The target was a DUF3887 domain-containing protein from the FCB group.

Target sequence: MKQTIFLLSLFLLSIAGFSQTDCDSIPEKFFQIFEQKGSDAAIDYIYSTNKFIQANIQASLKVKTELKKIALLVGQYHGHELINKKNISKSYVQLYYLAKFDRQPLKFIFVLYKPDKIWQLQKLKFDDKVAIGFKEE

Starting minibinder sequence: NEDEDNEEENMAMIKELVRLRDEGKILLRLPTVLFDINKPAEPDSDDEENMSVSRRMKLLLRRYAASQ

Every structure and binding outcome described here was computed, and none was measured experimentally.

The first candidate changed the binder's I to M at position 14 and E to D at position 42. The result was a large predicted loss, so the starting design remained the current lead. I14, in the first helix, had rested against target L72 and L73, while loop residue E42 only grazed target K62. The mutant could not be placed reliably on the target, leaving no new contacts to interpret.

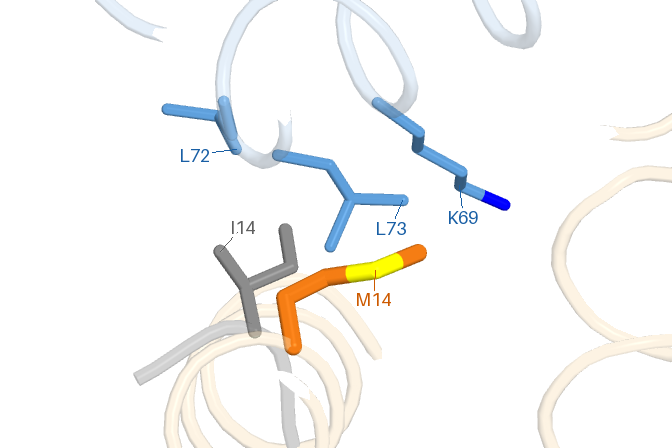
I to M at position 14 beside target K69, L72 and L73, with the old side chain gray, the new one orange and target residues blue. Only one of the repeated predictions is pictured each time, with dashes for its possible hydrogen bonds; the text goes by what most predictions agree on, which may be fewer bonds.

Changing R to S at position 21 and L to N at position 30 was predicted to be strongly deleterious. R21, in the first helix, had packed against and hydrogen-bonded to target R103 and Q104, and loop residue L30 had made a backbone hydrogen bond to target D128. No dependable complex emerged. Lost packing at either site could have contributed.

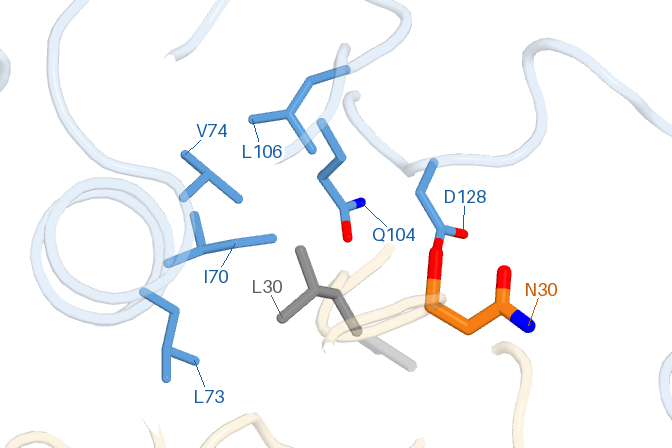
L to N at position 30, with target I70, L106 and D128.

The next candidate combined R to Q at position 21, D to L at position 36 and M to R at position 57. Predicted affinity fell sharply, and the binding mode became uncertain. Leucine could not keep the salt bridge from D36, on the binder's strand, to target K123. Arginine also put a charge where M57, in the second helix, had covered target L73.

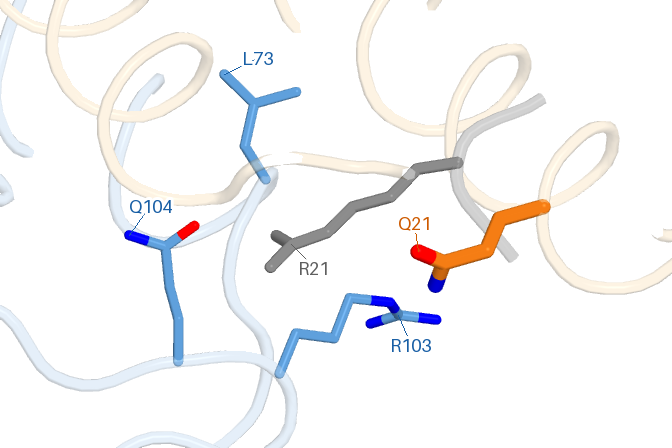
R to Q at position 21, overlaid on the earlier design's pose, with target L73, R103 and Q104.

With R to Y at position 29 and P to R at position 31, the design was a far poorer predicted binder. In the loop before the strand, R29 had formed a salt bridge with target D128, and P31 had brushed target I70, F126 and D127. Losing that charge pair or proline's rigidity might have mattered, but there was no trustworthy model to check.

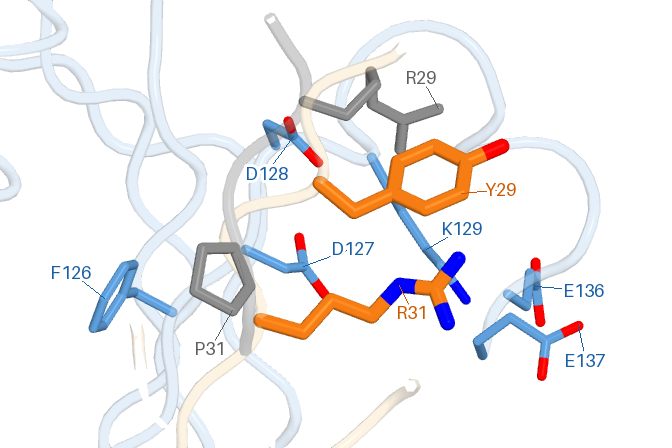
P to R at position 31 and R to Y at position 29, near target F126, D127 and D128.

Pairing I to V at position 14 with D to S at position 36 had a strongly negative predicted effect. Valine offered less hydrophobic surface to target L72 and L73, and serine removed the charge facing target K123. Either was a plausible cause, although the binder's position was too uncertain to say more.

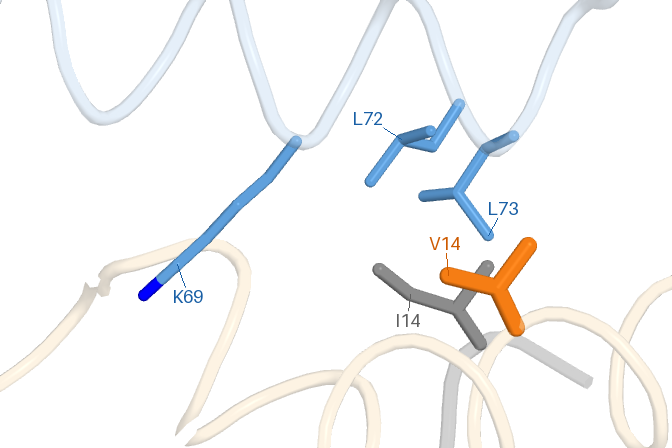
I to V at position 14, with target K69, L72 and L73.

Another candidate carried L to M at position 34, E to D at position 42 and M to A at position 51. Predicted affinity fell. On the strand, M34 kept leucine's contact with target K125 and added target K123, while binder P31 settled against target I70. Loop positions 42 and 51 lost their faint contacts with target K62 and E66. These small shifts did not readily explain the loss.

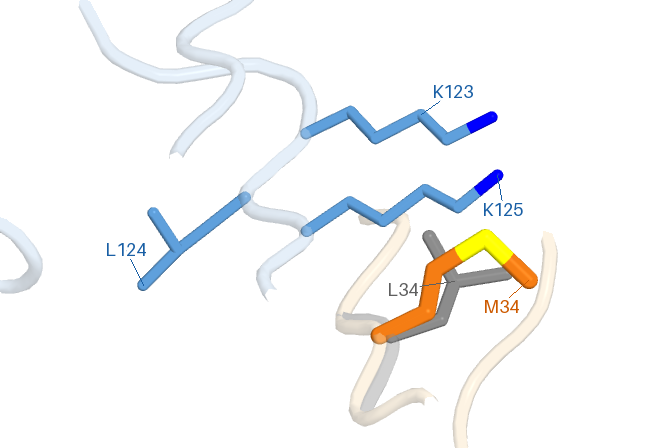
L to M at position 34, with target K123, L124 and K125.

Mutating P to A at position 31 and V to Q at position 53 produced a large predicted loss. V53, in the second helix, had nestled among target E66, K69 and I70, with a backbone hydrogen bond to E66. A longer, polar glutamine may have fitted badly, and alanine may have loosened the loop. The prediction gave no reliable arrangement of the chains.

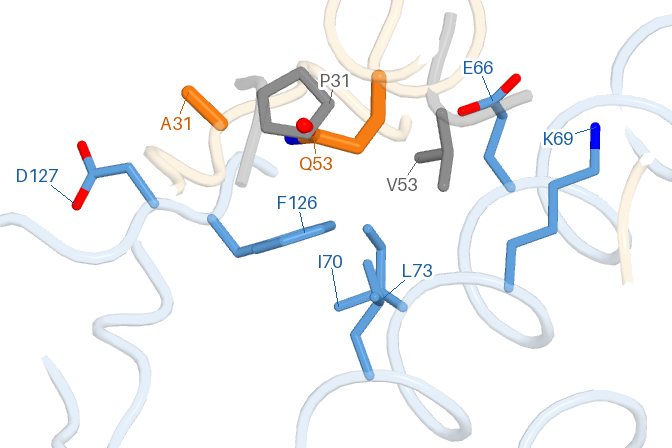
V to Q at position 53 and P to A at position 31, with target E66, K69, I70 and F126.

Next came N to D at position 10 and L to E at position 34, which together were predicted to be beneficial. In the first helix, N10 had scarcely reached target K69, whereas D10 formed a salt bridge with it. E34 still lay against target K125 and took over the salt bridge to target K123 from binder D36. Matching acids to these lysines probably helped, though neither mutation was tested alone. This candidate became the current lead.

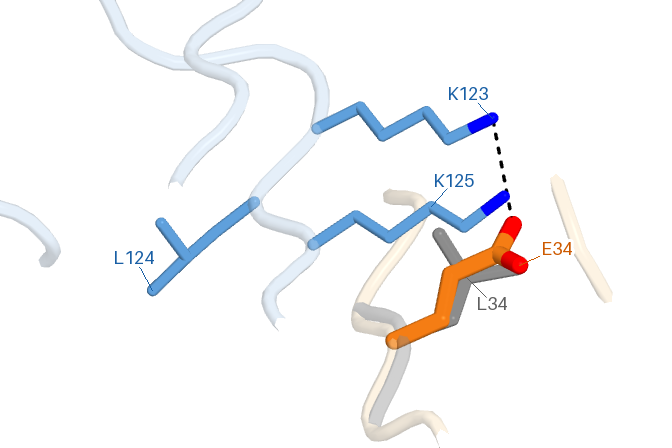
L to E at position 34, with target K123, L124 and K125.

On that background, I to V at position 14 and V to L at position 33 lowered predicted affinity steeply. V14 retained target L72 and L73 but lost target K69. On the strand, L33 kept its backbone pairing with target F126 but touched target I70 in place of V63, suggesting that the larger side chain sat differently. Elsewhere, binder E7 gained a salt bridge to target K68, and binder E49 lost its own to target K129.

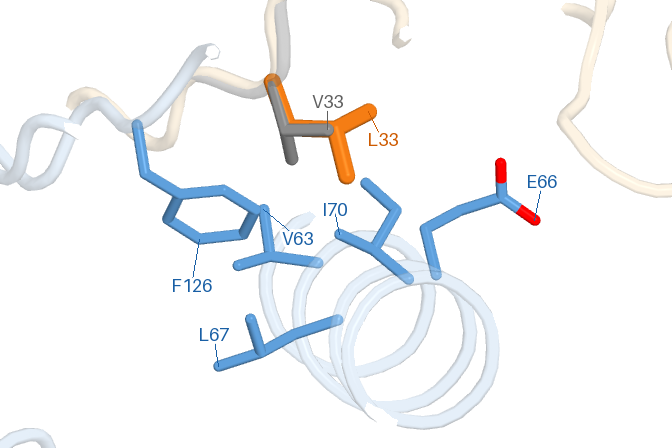
V to L at position 33, with target V63, E66, I70 and F126.

The combination of R to H at position 21 and L to M at position 28 gave a predicted gain and became the current lead. H21 still leaned on target R103, but gave up arginine's hydrogen bonds and its contact with target Q104. In the loop, M28 covered target L73 as leucine had. The contacts offered no clear reason for the gain, though they suggested that arginine's hydrogen bonds were dispensable.

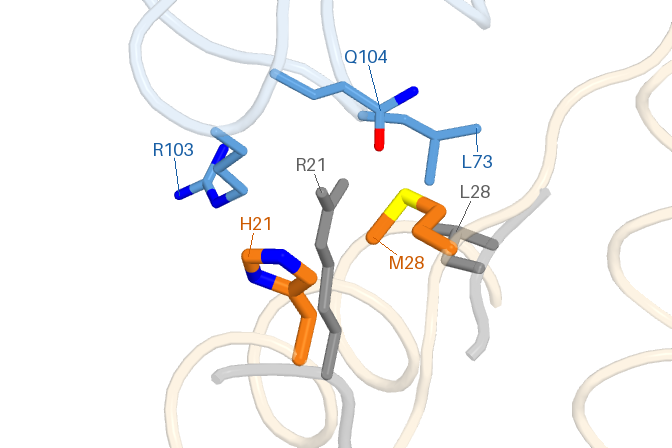
R to H at position 21 and L to M at position 28, with target L73, R103 and Q104.

Introducing D to Y at position 10 and V to H at position 33 was predicted to be highly deleterious. Y10 traded the salt bridge to target K69 for packing and a hydrogen bond to that residue's backbone. H33 preserved the strand pairing but, like leucine before it, lost target V63, so this site may favor a compact hydrophobic group. Binder I14 and V18 also lost touch with target K69 and L73, respectively.

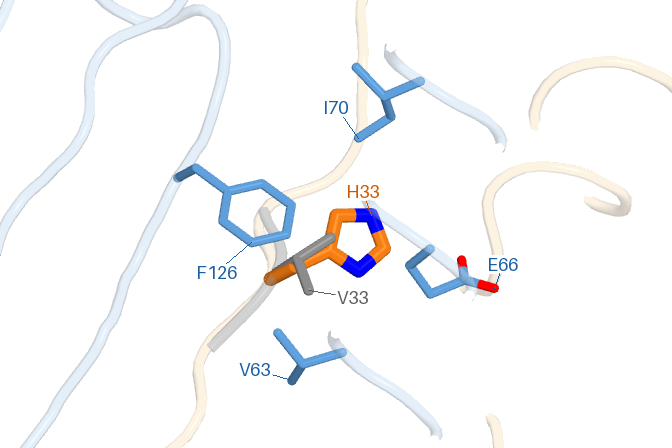
V to H at position 33, with target V63, E66, I70 and F126.

The following candidate made D to K at position 22, M to L at position 28 and R to Q at position 29. Predicted affinity rose, and all three passed into the current lead. The restored L28 contacted target L73 and R103 and made a backbone hydrogen bond to target Q104, while binder T32 gained a hydrogen bond to target D127. Position 29 only skimmed target D128 before and after. A better-seated loop may have outweighed the apparent cost in the first helix, where K22 replaced a salt bridge to target R103 with a like charge.

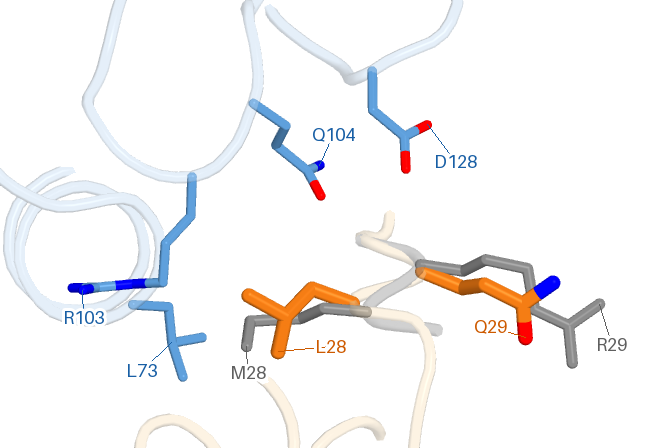
M to L at position 28 and R to Q at position 29, with target L73, R103, Q104 and D128.

A candidate with L to F at position 30 and I to S at position 37 was a much poorer predicted binder. F30 reached a hydrophobic patch including target I70, L73, V74 and L106, but binder L28 lost its packing and its bond to target Q104. Just past the strand, S37 added hydrogen bonds to target Q122 while abandoning isoleucine's contacts with target F52 and I53. The new interactions apparently could not replace the old.

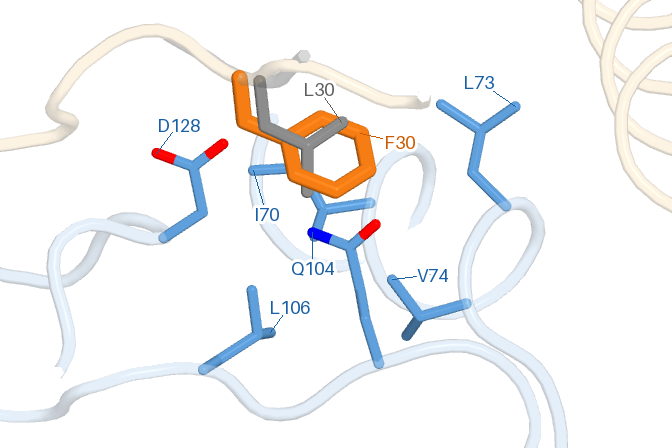
L to F at position 30, with target I70, L73, V74 and L106.

For L to V at position 30 with E to Q at position 34, the predicted effect was negative. V30 picked up target I70 and L106, yet the hydrogen bonds from binder L28 to target Q104 and from binder T32 to target D127 disappeared. Q34 made a hydrogen bond to target K123 in place of the salt bridge. Either a shifted loop or the missing charge could have been responsible.

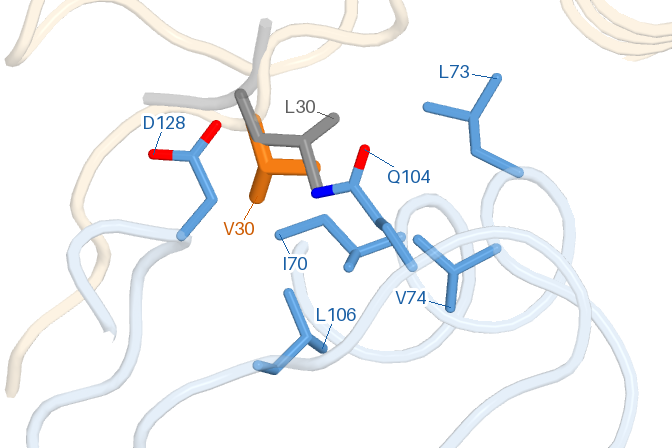
L to V at position 30, with target I70, Q104, L106 and D128.

Together, V to Y at position 18, T to R at position 32 and I to E at position 37 brought a large predicted loss. In the first helix, Y18 kept target R103 but lost target L73. Loop residue R32 formed a salt bridge with target D127, although it also approached the positive target K107. E37 hydrogen-bonded to target N50 and Q122 and, like serine, gave up target F52 and I53, again suggesting a need for hydrophobic cover there.

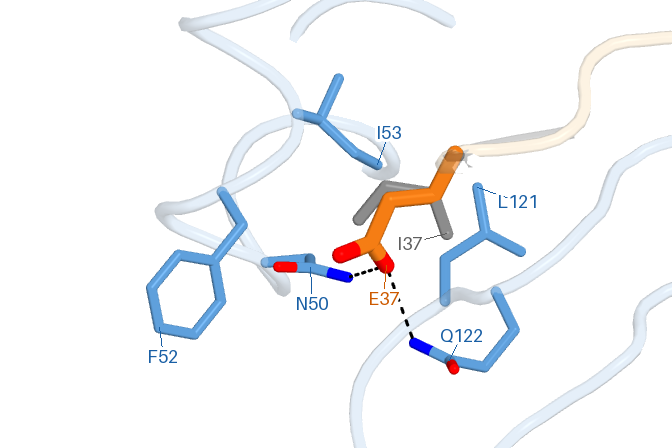
I to E at position 37, with target N50, F52, I53 and Q122.

Combining L to I at position 30, E to L at position 34 and D to E at position 36 was predicted to be deleterious. L34 lost the salt bridge to target K123, which E36 took up, along with a backbone hydrogen bond to target N56. I30 added contacts with target I70, V74 and L106. As with phenylalanine and valine, that extra packing coincided with loss of the bond from binder L28 to target Q104, perhaps by pulling the loop out of place.

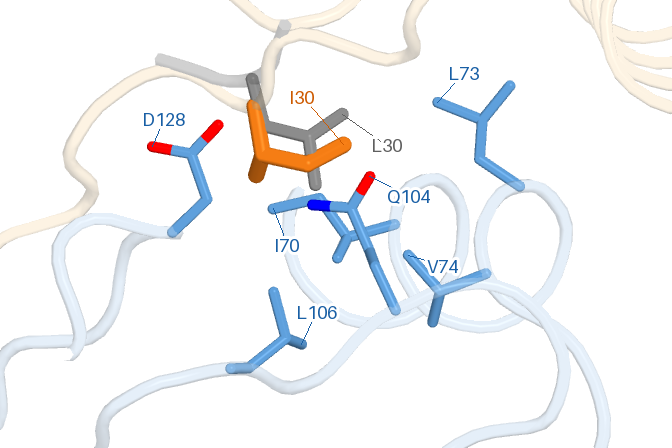
L to I at position 30, with target I70, V74, Q104 and L106.

With D to Y at position 36, S to H at position 52 and S to Y at position 54, predicted affinity dropped markedly. D36 had lain against target K123, loop residue S52 had glanced off target E66, and S54, in the second helix, had hydrogen-bonded to target K69. Bulky rings may have crowded these sites, but no convincing complex was available to confirm it.

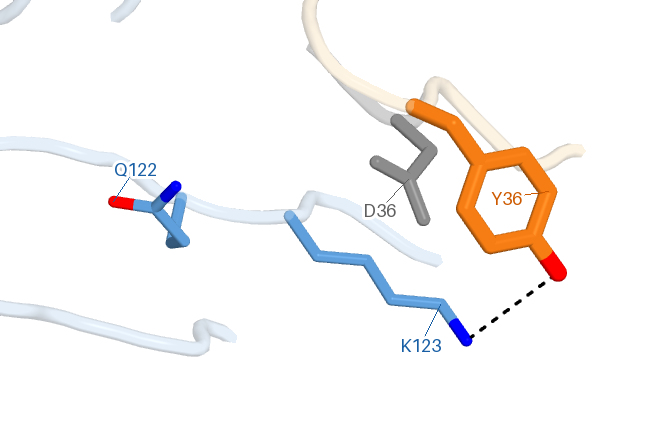
D to Y at position 36, with target Q122 and K123.

Changing D to Y at position 10 and P to F at position 31 gave a far poorer predicted binder than the current lead. Tyrosine removed the charge paired with target K69, and phenylalanine replaced a proline lying lightly against target F126 and D127. As in the other candidates that replaced P31, the binder found no well-defined placement, hinting that proline shaped the loop, although it was never mutated alone.

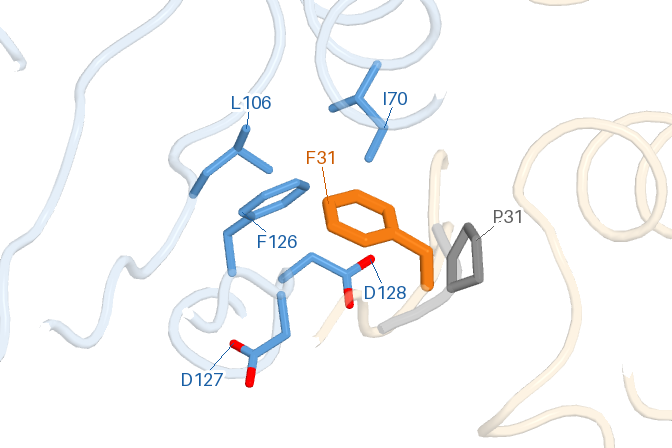
P to F at position 31, with target I70, F126 and D127.

The best design overall came from the twelfth candidate and was a far better predicted binder than the start. It carried N to D at position 10, R to H at position 21, D to K at position 22, R to Q at position 29 and L to E at position 34.

Final sequence: NEDEDNEEEDMAMIKELVRLHKEGKILLQLPTVEFDINKPAEPDSDDEENMSVSRRMKLLLRRYAASQ

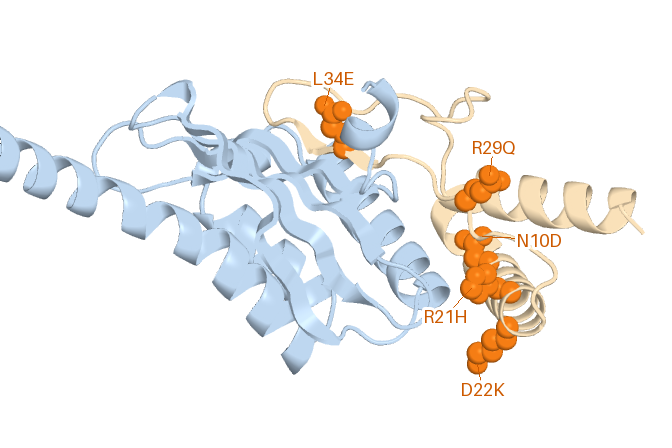
The whole final complex, with the target pale blue, the binder pale orange and side chains that differ from the start as orange spheres.

The predictions favored a binder whose V33, F35 and I37 paired backbone to backbone with target F126, L124 and Q122, each with a hydrophobic side chain: compact V33 against target V63, aromatic F35 (never varied) among target Y47, I53 and A59, and I37 over target F52 and I53. Binder M11, I14, L17, V18, L28 and M57 supplied nonpolar cover for target L72 and L73. Acids at binder positions 10 and 34 were favored opposite target K69 and K123, as was a loop retaining L28, L30, P31 and T32, with hydrogen bonds to target Q104, D127 and D128.

Because mutations always came in groups, the individual preferences remained inferences. With that caution, the predictions argued against polar residues at binder positions 37, 53 and 57, larger ones at 33, and replacing I14 or P31. They also disfavored extra packing at position 30 when it came at the expense of the loop's existing hydrogen bonds.